# Shaping a minibinder against UMP-CMP kinase

The target is a eukaryotic UMP-CMP kinase: MGCCCSAPPKAEETITEPKGPEVAADAQIVFVLGGPGSGKGTQCEMIIEEFGFAHYSAGDLLRAEVASGSEMGKGLEATMKEGKLVSSSVTISLLKKAIASACESGKRKFLVDGFPRALDQAEEFESEVLPCKLVLFFSCPMKVLQKRLLKRAKTSGRADDNMETIKKRFDTFLNASMPVVDHYEKQGKVAKISAEPSPEKIFKEVKKVLEAKGFTA

The starting binder has 94 residues: GLEAYVEEMKNMTPEQVVDRFVYLYENGLLTAEEMLELYEKVMKHFSMKRQKEFYEDLMLTSEGFNVLMFLVKNFPQMALQFDYFMEAPDEDDD

Computed backbone of the complex, before any changes:
């Protein structure tokens, strides 16, 4: 009885492949829009806790991809180091991948945070992923960013020292740079929410909006 | 054409670059596409930190803010880039 065991050649190397997870057709997409530092992240945390949404920030996905050192992350970092703008198609690809992966684990409710910022981006996302069901639009002062800008203004010598003026520019930037909000407002999909009250008061309004759209805890 | 502006601006501070963009914008000297091309060629010479400072400096004056609004309305992906830099932690903060 010898040993026979020479190894069988079994390495079937077929690469598999796959195609990875796909976005479930019954997934529900909520866009969360607001300026940087608007406090919308706090509201997203409350929505996750109360309603069980998965949450993906476009900026966070981009930063995480760069930090991961992946081939895409290296390409993104190189693009920005060369002064070039990151393609919205890359952002949509990262969002789609994240949503598809979460669908595989059973998630069906998604907050897409900080994207889209223009109509063509919204149209591409809806073509590649799914139509959105609701847009939560937060208007909020950005205290941390305003403090950083005031600190920088002191070193430049040319800046307005007025926090109110800087706040107005952030508000103007948010409203004028988001024509996608007007598009969805014509469809009745926008809830405009002031982020100036306390987070708990804001969340009471957010909860009513979500419940009116048929979301349940 | 744009190479002369790039050569001048590549060694400037972000604030000085904003001043040049304001001048070019207010005098109508470049198209939106030429301003984007100039932006890209100048930012190529800036570290990521300096690129972030450029966006911060655009917010500091009405004139700089007008340039930012013009560029974002013509090139919406710049708003995503603005968010990327402005939401990043300030690693130089003491």
């Amino acid at each position: 009885m010898g040993c026979c065991c020479s190894a069988p050649p079994k390495a079937e190397e077929t690469i598999t492949e796959p195609k990875g997870p796909e976005v479930a057709a019954d997934a529900q997409i909520v866009f969360v829009l607001g300026g940087p530092g608007s406090g919308k992240g706090t509201q997203c945390e409350m929505i996750i806790e109360e309603f069980g949404f998965a949450h993906y920030s476009a900026g966070d996905l981009l930063r995480a991809e760069v930090a991961s050192g992946s081939e895409m992350g290296k390409g993104l970092e190189a693009t920005m180091k060369e002064g070039k703008l990151v393609s919205s198609s890359v952002t949509i690809s990262l969002l789609k991948k994240a949503i598809a992966s979460a669908c595989e684990s059973g998630k069906r409710k998604f907050l897409v945070d900080g994207f889209p910022r223009a109509l063509d981006q919204a149209e591409e996302f809806e073509s590649e992923v799914l139509p959105c069901k609701l847009v939560l639009f937060f208007s909020c002062p950005m205290k941390v960013l305003q403090k950083r800008l005031l600190k920088r203004a002191k070193t430049s010598g040319r800046a307005d020292d007025n926090m109110e003026t800087i706040k107005k520019r952030f508000d103007t930037f948010l409203n004028a740079s988001m024509p996608v909000v007007d598009h969805y407002e014509k469809q009745g999909k926008v809830a405009k929410i002031s982020a100036e009250p306390s987070p708990e008061k804001i969340f009471k309004e957010v909860k009513k909006v979500l419940e009116a759209k048929g979301f349940t805890a | 054409g744009l190479e002369a502006y790039v050569e001048e601006m590549k060694n400037m501070t972000p604030e000085q670059v904003v001043d040049r963009f304001v001048y070019l914008y207010e005098n109508g000297l470049l198209t939106a596409e030429e301003m984007l091309e100039l932006y890209e060629k100048v930012m190529k010479h800036f570290s990521m930190k300096r690129q972030k400072e450029f966006y911060e400096d655009l917010m500091l004056t009405s004139e700089g803010f007008n340039v930012l609004m013009f560029l974002v309305k013509n090139f919406p992906q710049m708003a995503l880039q603005f968010d990327y830099f402005m939401e990043a932690p300030d690693e130089d903060d003491d």

All structures and effects on binding here are computed predictions, not measurements.

## Binder helices 3, 5 and 6

Step 1 swaps F to L at position 65, Q to V at 81 and D to Q at 83. Here predicted binding falls sharply. Originally, binder F65 rests against target F173, Q81 hydrogen-bonds to the target backbone, and D83 pairs with target R117. The variant cannot be placed reliably, but valine lacks the amide and glutamine the charge those bonds use. The starting binder remains the working design.

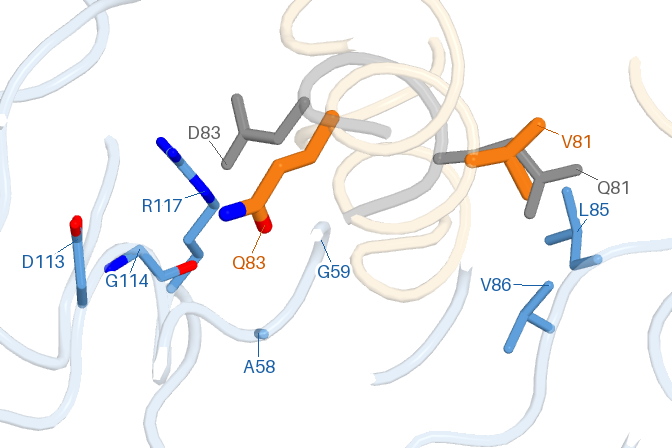
D to Q at position 83 and Q to V at 81 (old side chains gray, new orange), with target V86 and R117 in blue. Dashes in these pictures mark polar contacts in a single prediction; the text follows the consensus of the predictions, so the two can differ.

Step 2 swaps Q to F at position 77 and E to D at 87. According to the model, binding is essentially unaffected. Binder F77 still touches target L85, while the shorter acid trades a salt bridge with target R63 for a hydrogen bond to target G37, perhaps an even exchange. Neither swap is kept.

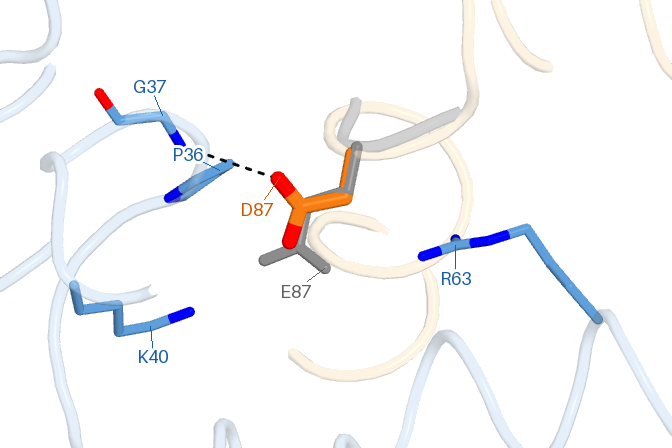
E to D at position 87, with target P36, G37 and R63.

Step 3 swaps E to Q at position 40 and V to I at 72. The predicted verdict is a loss, so both are dropped. Binder E40 lies against target G83 and K84, and V72 against target F173 and S177. Without a dependable new pose, the cause stays unclear.

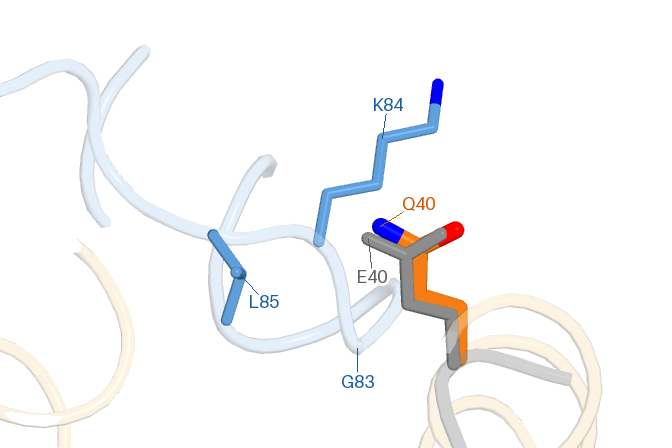
E to Q at position 40, with target G83, K84 and L85.

Step 4 swaps L to F at position 68 and M to L at 69. The computed outcome is a less stable complex. Both original side chains meet target F173. Reshaping them may spoil that fit, though the new arrangement is uncertain. The working design stands.

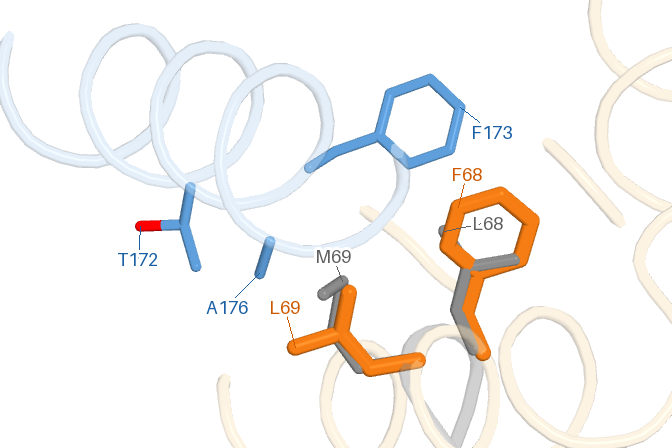
L to F at position 68 and M to L at 69, with target F173 and A176.

Step 5 swaps L to K at position 68 and M to E at 86. Here modelled binding drops steeply, and both are discarded. Charges replace nonpolar groups that touched target F173, P36 and L149. Burying charge is usually costly, but no trustworthy pose confirms that explanation.

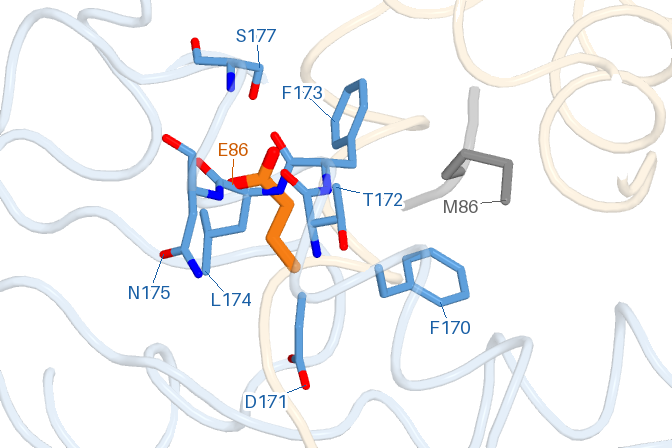
M to E at position 86, overlaid on the earlier pose, with target F170 and F173.

## Binder helix 4 and its surroundings

Step 6 swaps L to E at position 60, L to G at 68 and E to L at 87. According to the model, binding increases, and all three enter the working design. Binder E60 forms a salt bridge with target R152, which leucine could only lean on. This may outweigh the lost contact with target F173 and the lost bridge to target R63, though no swap is tested alone.

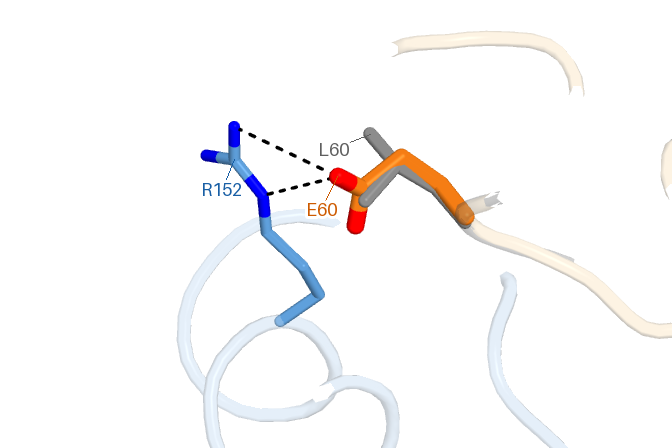
L to E at position 60, with target R152 and the old binder overlaid on the new pose.

Step 7 swaps D to Q at position 19 and S to D at 47. The predicted verdict is neutral, and neither is retained. Binder D19 gives up its bridge to target R158, and S47 its glancing touch on target K81, suggesting that these contacts matter little.

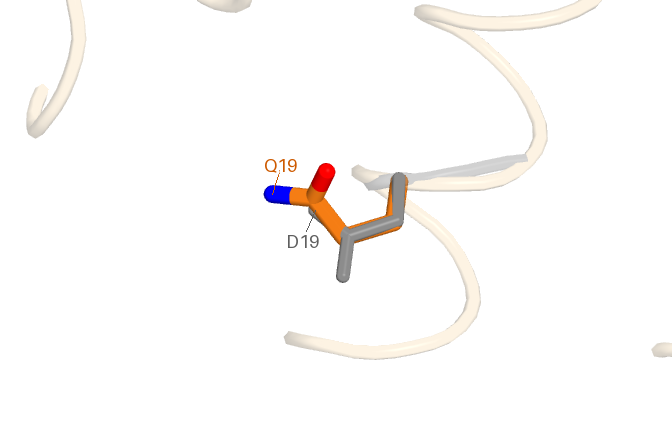
D to Q at position 19, with the old binder overlaid on the new pose and no target residue nearby.

Step 8 swaps E to S at position 40 and Q to F at 77. The expected outcome is a much less stable complex, so both are dropped. Binder S40 gains a hydrogen bond to target G83, and F77 spreads onto target S87 and S88. Losses elsewhere may count for more: binder T61 loses its bond to target R169, and Q81 leaves target M80.

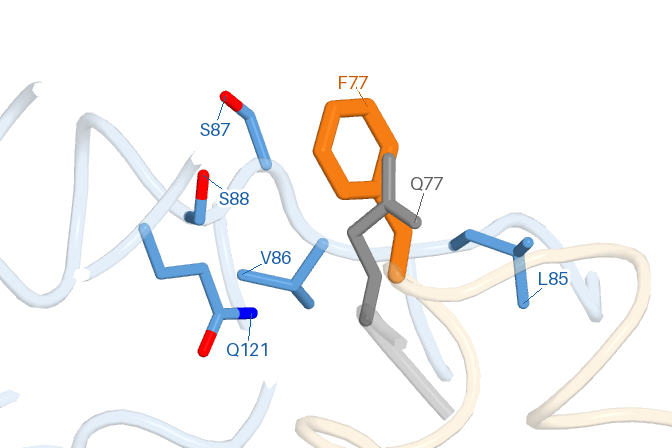
Q to F at position 77, with target L85, S87 and S88.

Step 9 swaps M to E at position 59 and D to F at 92. Here predicted binding rises, and both carry forward. Binder E59, like the methionine, only grazes target R169, and loop position 92 has no lasting contact either way. Charge attraction may help, as may new packing of binder L80 against target A58 and L62, but the contacts do not settle it.

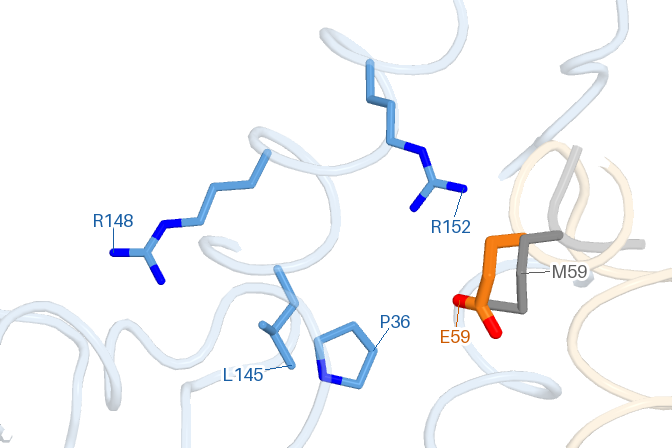
M to E at position 59, with target R148 and R152.

## Binder helix 6 and the flanking contacts

Step 10 swaps E to M at position 59, D to F at 83 and L to D at 87. According to the model, binding decreases greatly, and none is kept. No reliable pose emerges, but phenylalanine cannot reproduce the salt bridge from binder D83 to target R117, one plausible cost.

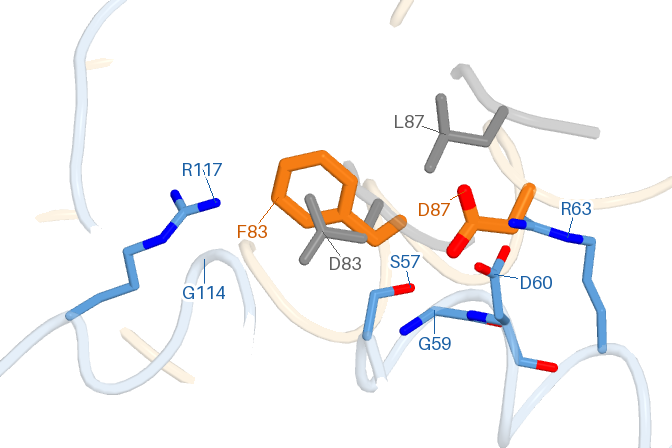
D to F at position 83 and L to D at 87, overlaid on the earlier pose, with target R63 and R117.

Step 11 swaps E to T at position 60, M to L at 69 and Y to L at 84. The computed verdict is a large loss, so the working design stands. Binder Y84 lies across target L62, R63 and M80. Leucine may cover that surface less well, though the variant's placement is unresolved.

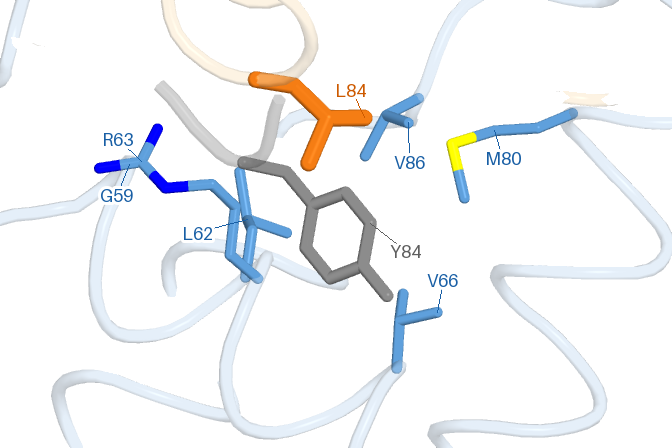
Y to L at position 84, with target L62, R63 and M80.

Step 12 swaps E to H at position 15, Y to F at 39 and L to F at 80. The predicted outcome is a complex of similar stability, and none is adopted. Binder F80 reaches target T91 and F115 but leaves target L62 and V86, possibly a balanced trade. Binder F39 only brushes target L85, where tyrosine packed, and position 15 stays unengaged.

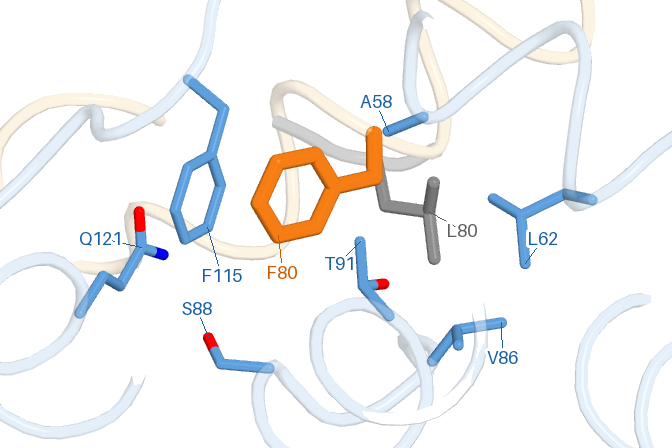
L to F at position 80, with target A58, L62, V86 and F115.

Step 13 swaps L to V at position 80 and L to E at 87. Here modelled binding rises, and both join the working design. The smaller binder V80 preserves contact with target A58, L62 and V86. Binder E87 regains its bridge to target R63, which may outweigh repulsion from target D60. Binder S62 and Q81 also gain hydrogen bonds, to target D160 and V86 respectively.

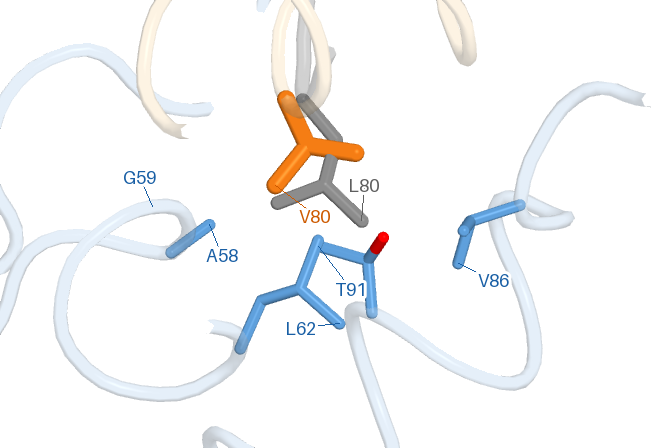
L to V at position 80, with target A58, L62 and V86.

Step 14 swaps S to N at position 62 and E to V at 87. According to the model, binding decreases, so neither stays. Binder N62 bonds to target T165 instead of D160, and V87 touches target R63 without pairing charges. Either change could be responsible.

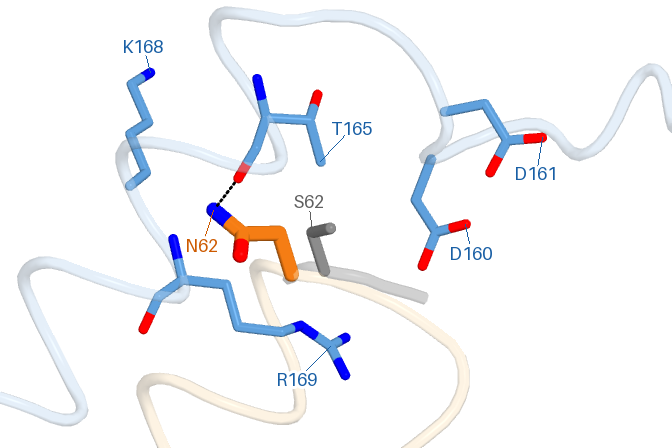
S to N at position 62, with target D160, T165 and R169.

## The target's arginines and nonpolar patch

Step 15 swaps E to M at position 59 and D to E at 83. The predicted verdict is a heavy loss, and both are rejected. In the working design, binder E59 now bridges to target R169 and hydrogen-bonds to target R158. Methionine does neither, and the binder shifts. A bridge from binder E83 to target R117 apparently cannot compensate.

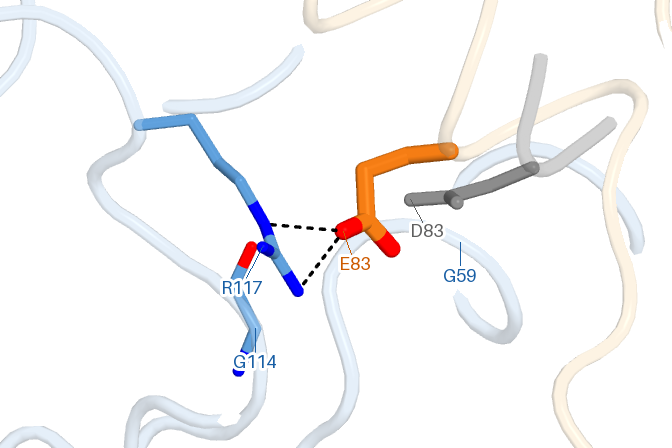
D to E at position 83, with target G59, G114 and R117.

Step 16 swaps Q to Y at position 77, V to W at 80 and E to D at 87. The computed outcome is a strongly destabilized complex, so none is kept. Binder W80 reaches more target surface but leaves target L62, and its bulk may drive the accompanying shift in pose. Binder Y77 loses target S87, and D87 makes no bridge to target R63.

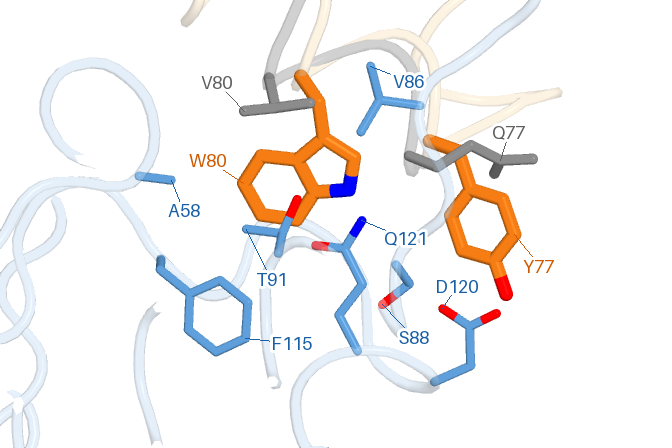
V to W at position 80 and Q to Y at 77, with target S88, T91 and F115.

Step 17 swaps E to P at position 59, E to D at 60 and V to S at 72. Here predicted binding falls, and the working design is unchanged. The binder moves, losing its bridge to target R169, its hydrogen bonds to target R158 and a faint touch on target R117. Proline may also distort binder helix 4.

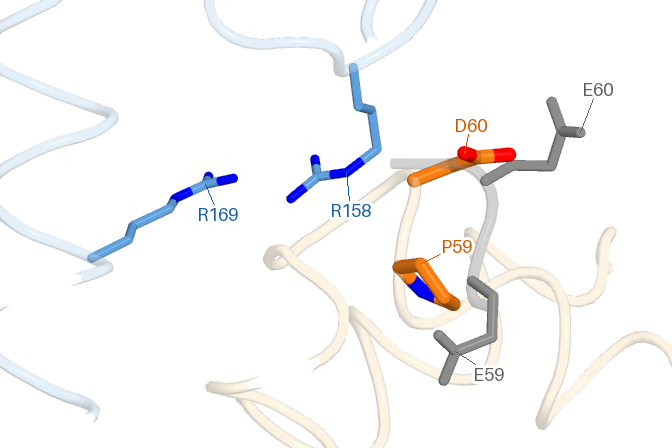
E to P at position 59 and E to D at 60, with target R158 and R169.

Step 18 swaps E to Y at position 40, V to M at 80 and Y to E at 84. According to the model, binding decreases sharply, and all are discarded. The new pose is doubtful. Likely costs include losing the bridge from binder E40 to target K84 and replacing the ring beside target L62 and M80 with an acid.

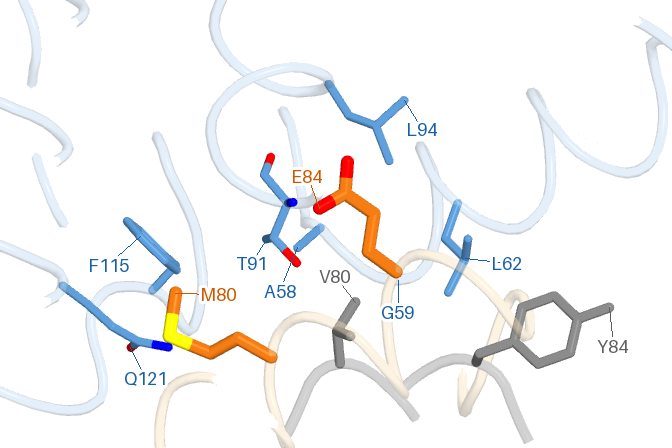
Y to E at position 84 and V to M at 80, overlaid on the earlier pose, with target A58, L62 and F115.

## The whole interface

The best design comes from step 13 and is predicted to bind far better than the start. It carries E59, E60, G68, V80 and F92, with the original E87 restored.

Its sequence is: GLEAYVEEMKNMTPEQVVDRFVYLYENGLLTAEEMLELYEKVMKHFSMKRQKEFYEDLEETSEGFNVGMFLVKNFPQMAVQFDYFMEAPDEFDD

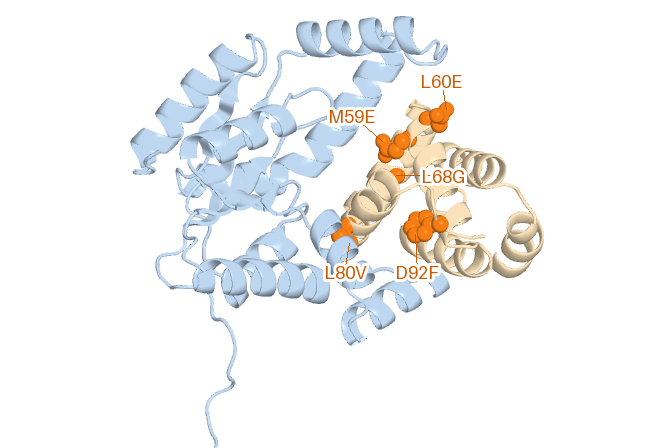
The final complex, with the target pale blue, the binder pale orange and side chains that differ from the start as orange spheres.

The predictions favor an interface built around binder helix 6: compact, nonpolar V80 against target A58, L62 and V86, aromatic Y84 across target L62, R63 and M80, and the Q81 amide bonded to the backbone of target K84 and V86. Binder L36, Y39, Q77 and M78 surround target L85, while binder F65 and M69 cover target R169, T172 and F173.

Around this core, they favor glutamates at binder positions 40, 59, 60 and 87, meeting target K84, R169, R158 and R63 respectively. They disfavor variants that remove the acid at 40 or 59 or the ring at 84, and larger side chains at 77 or 80 bring no predicted gain. Because every step combines swaps, these preferences for single positions remain inferences.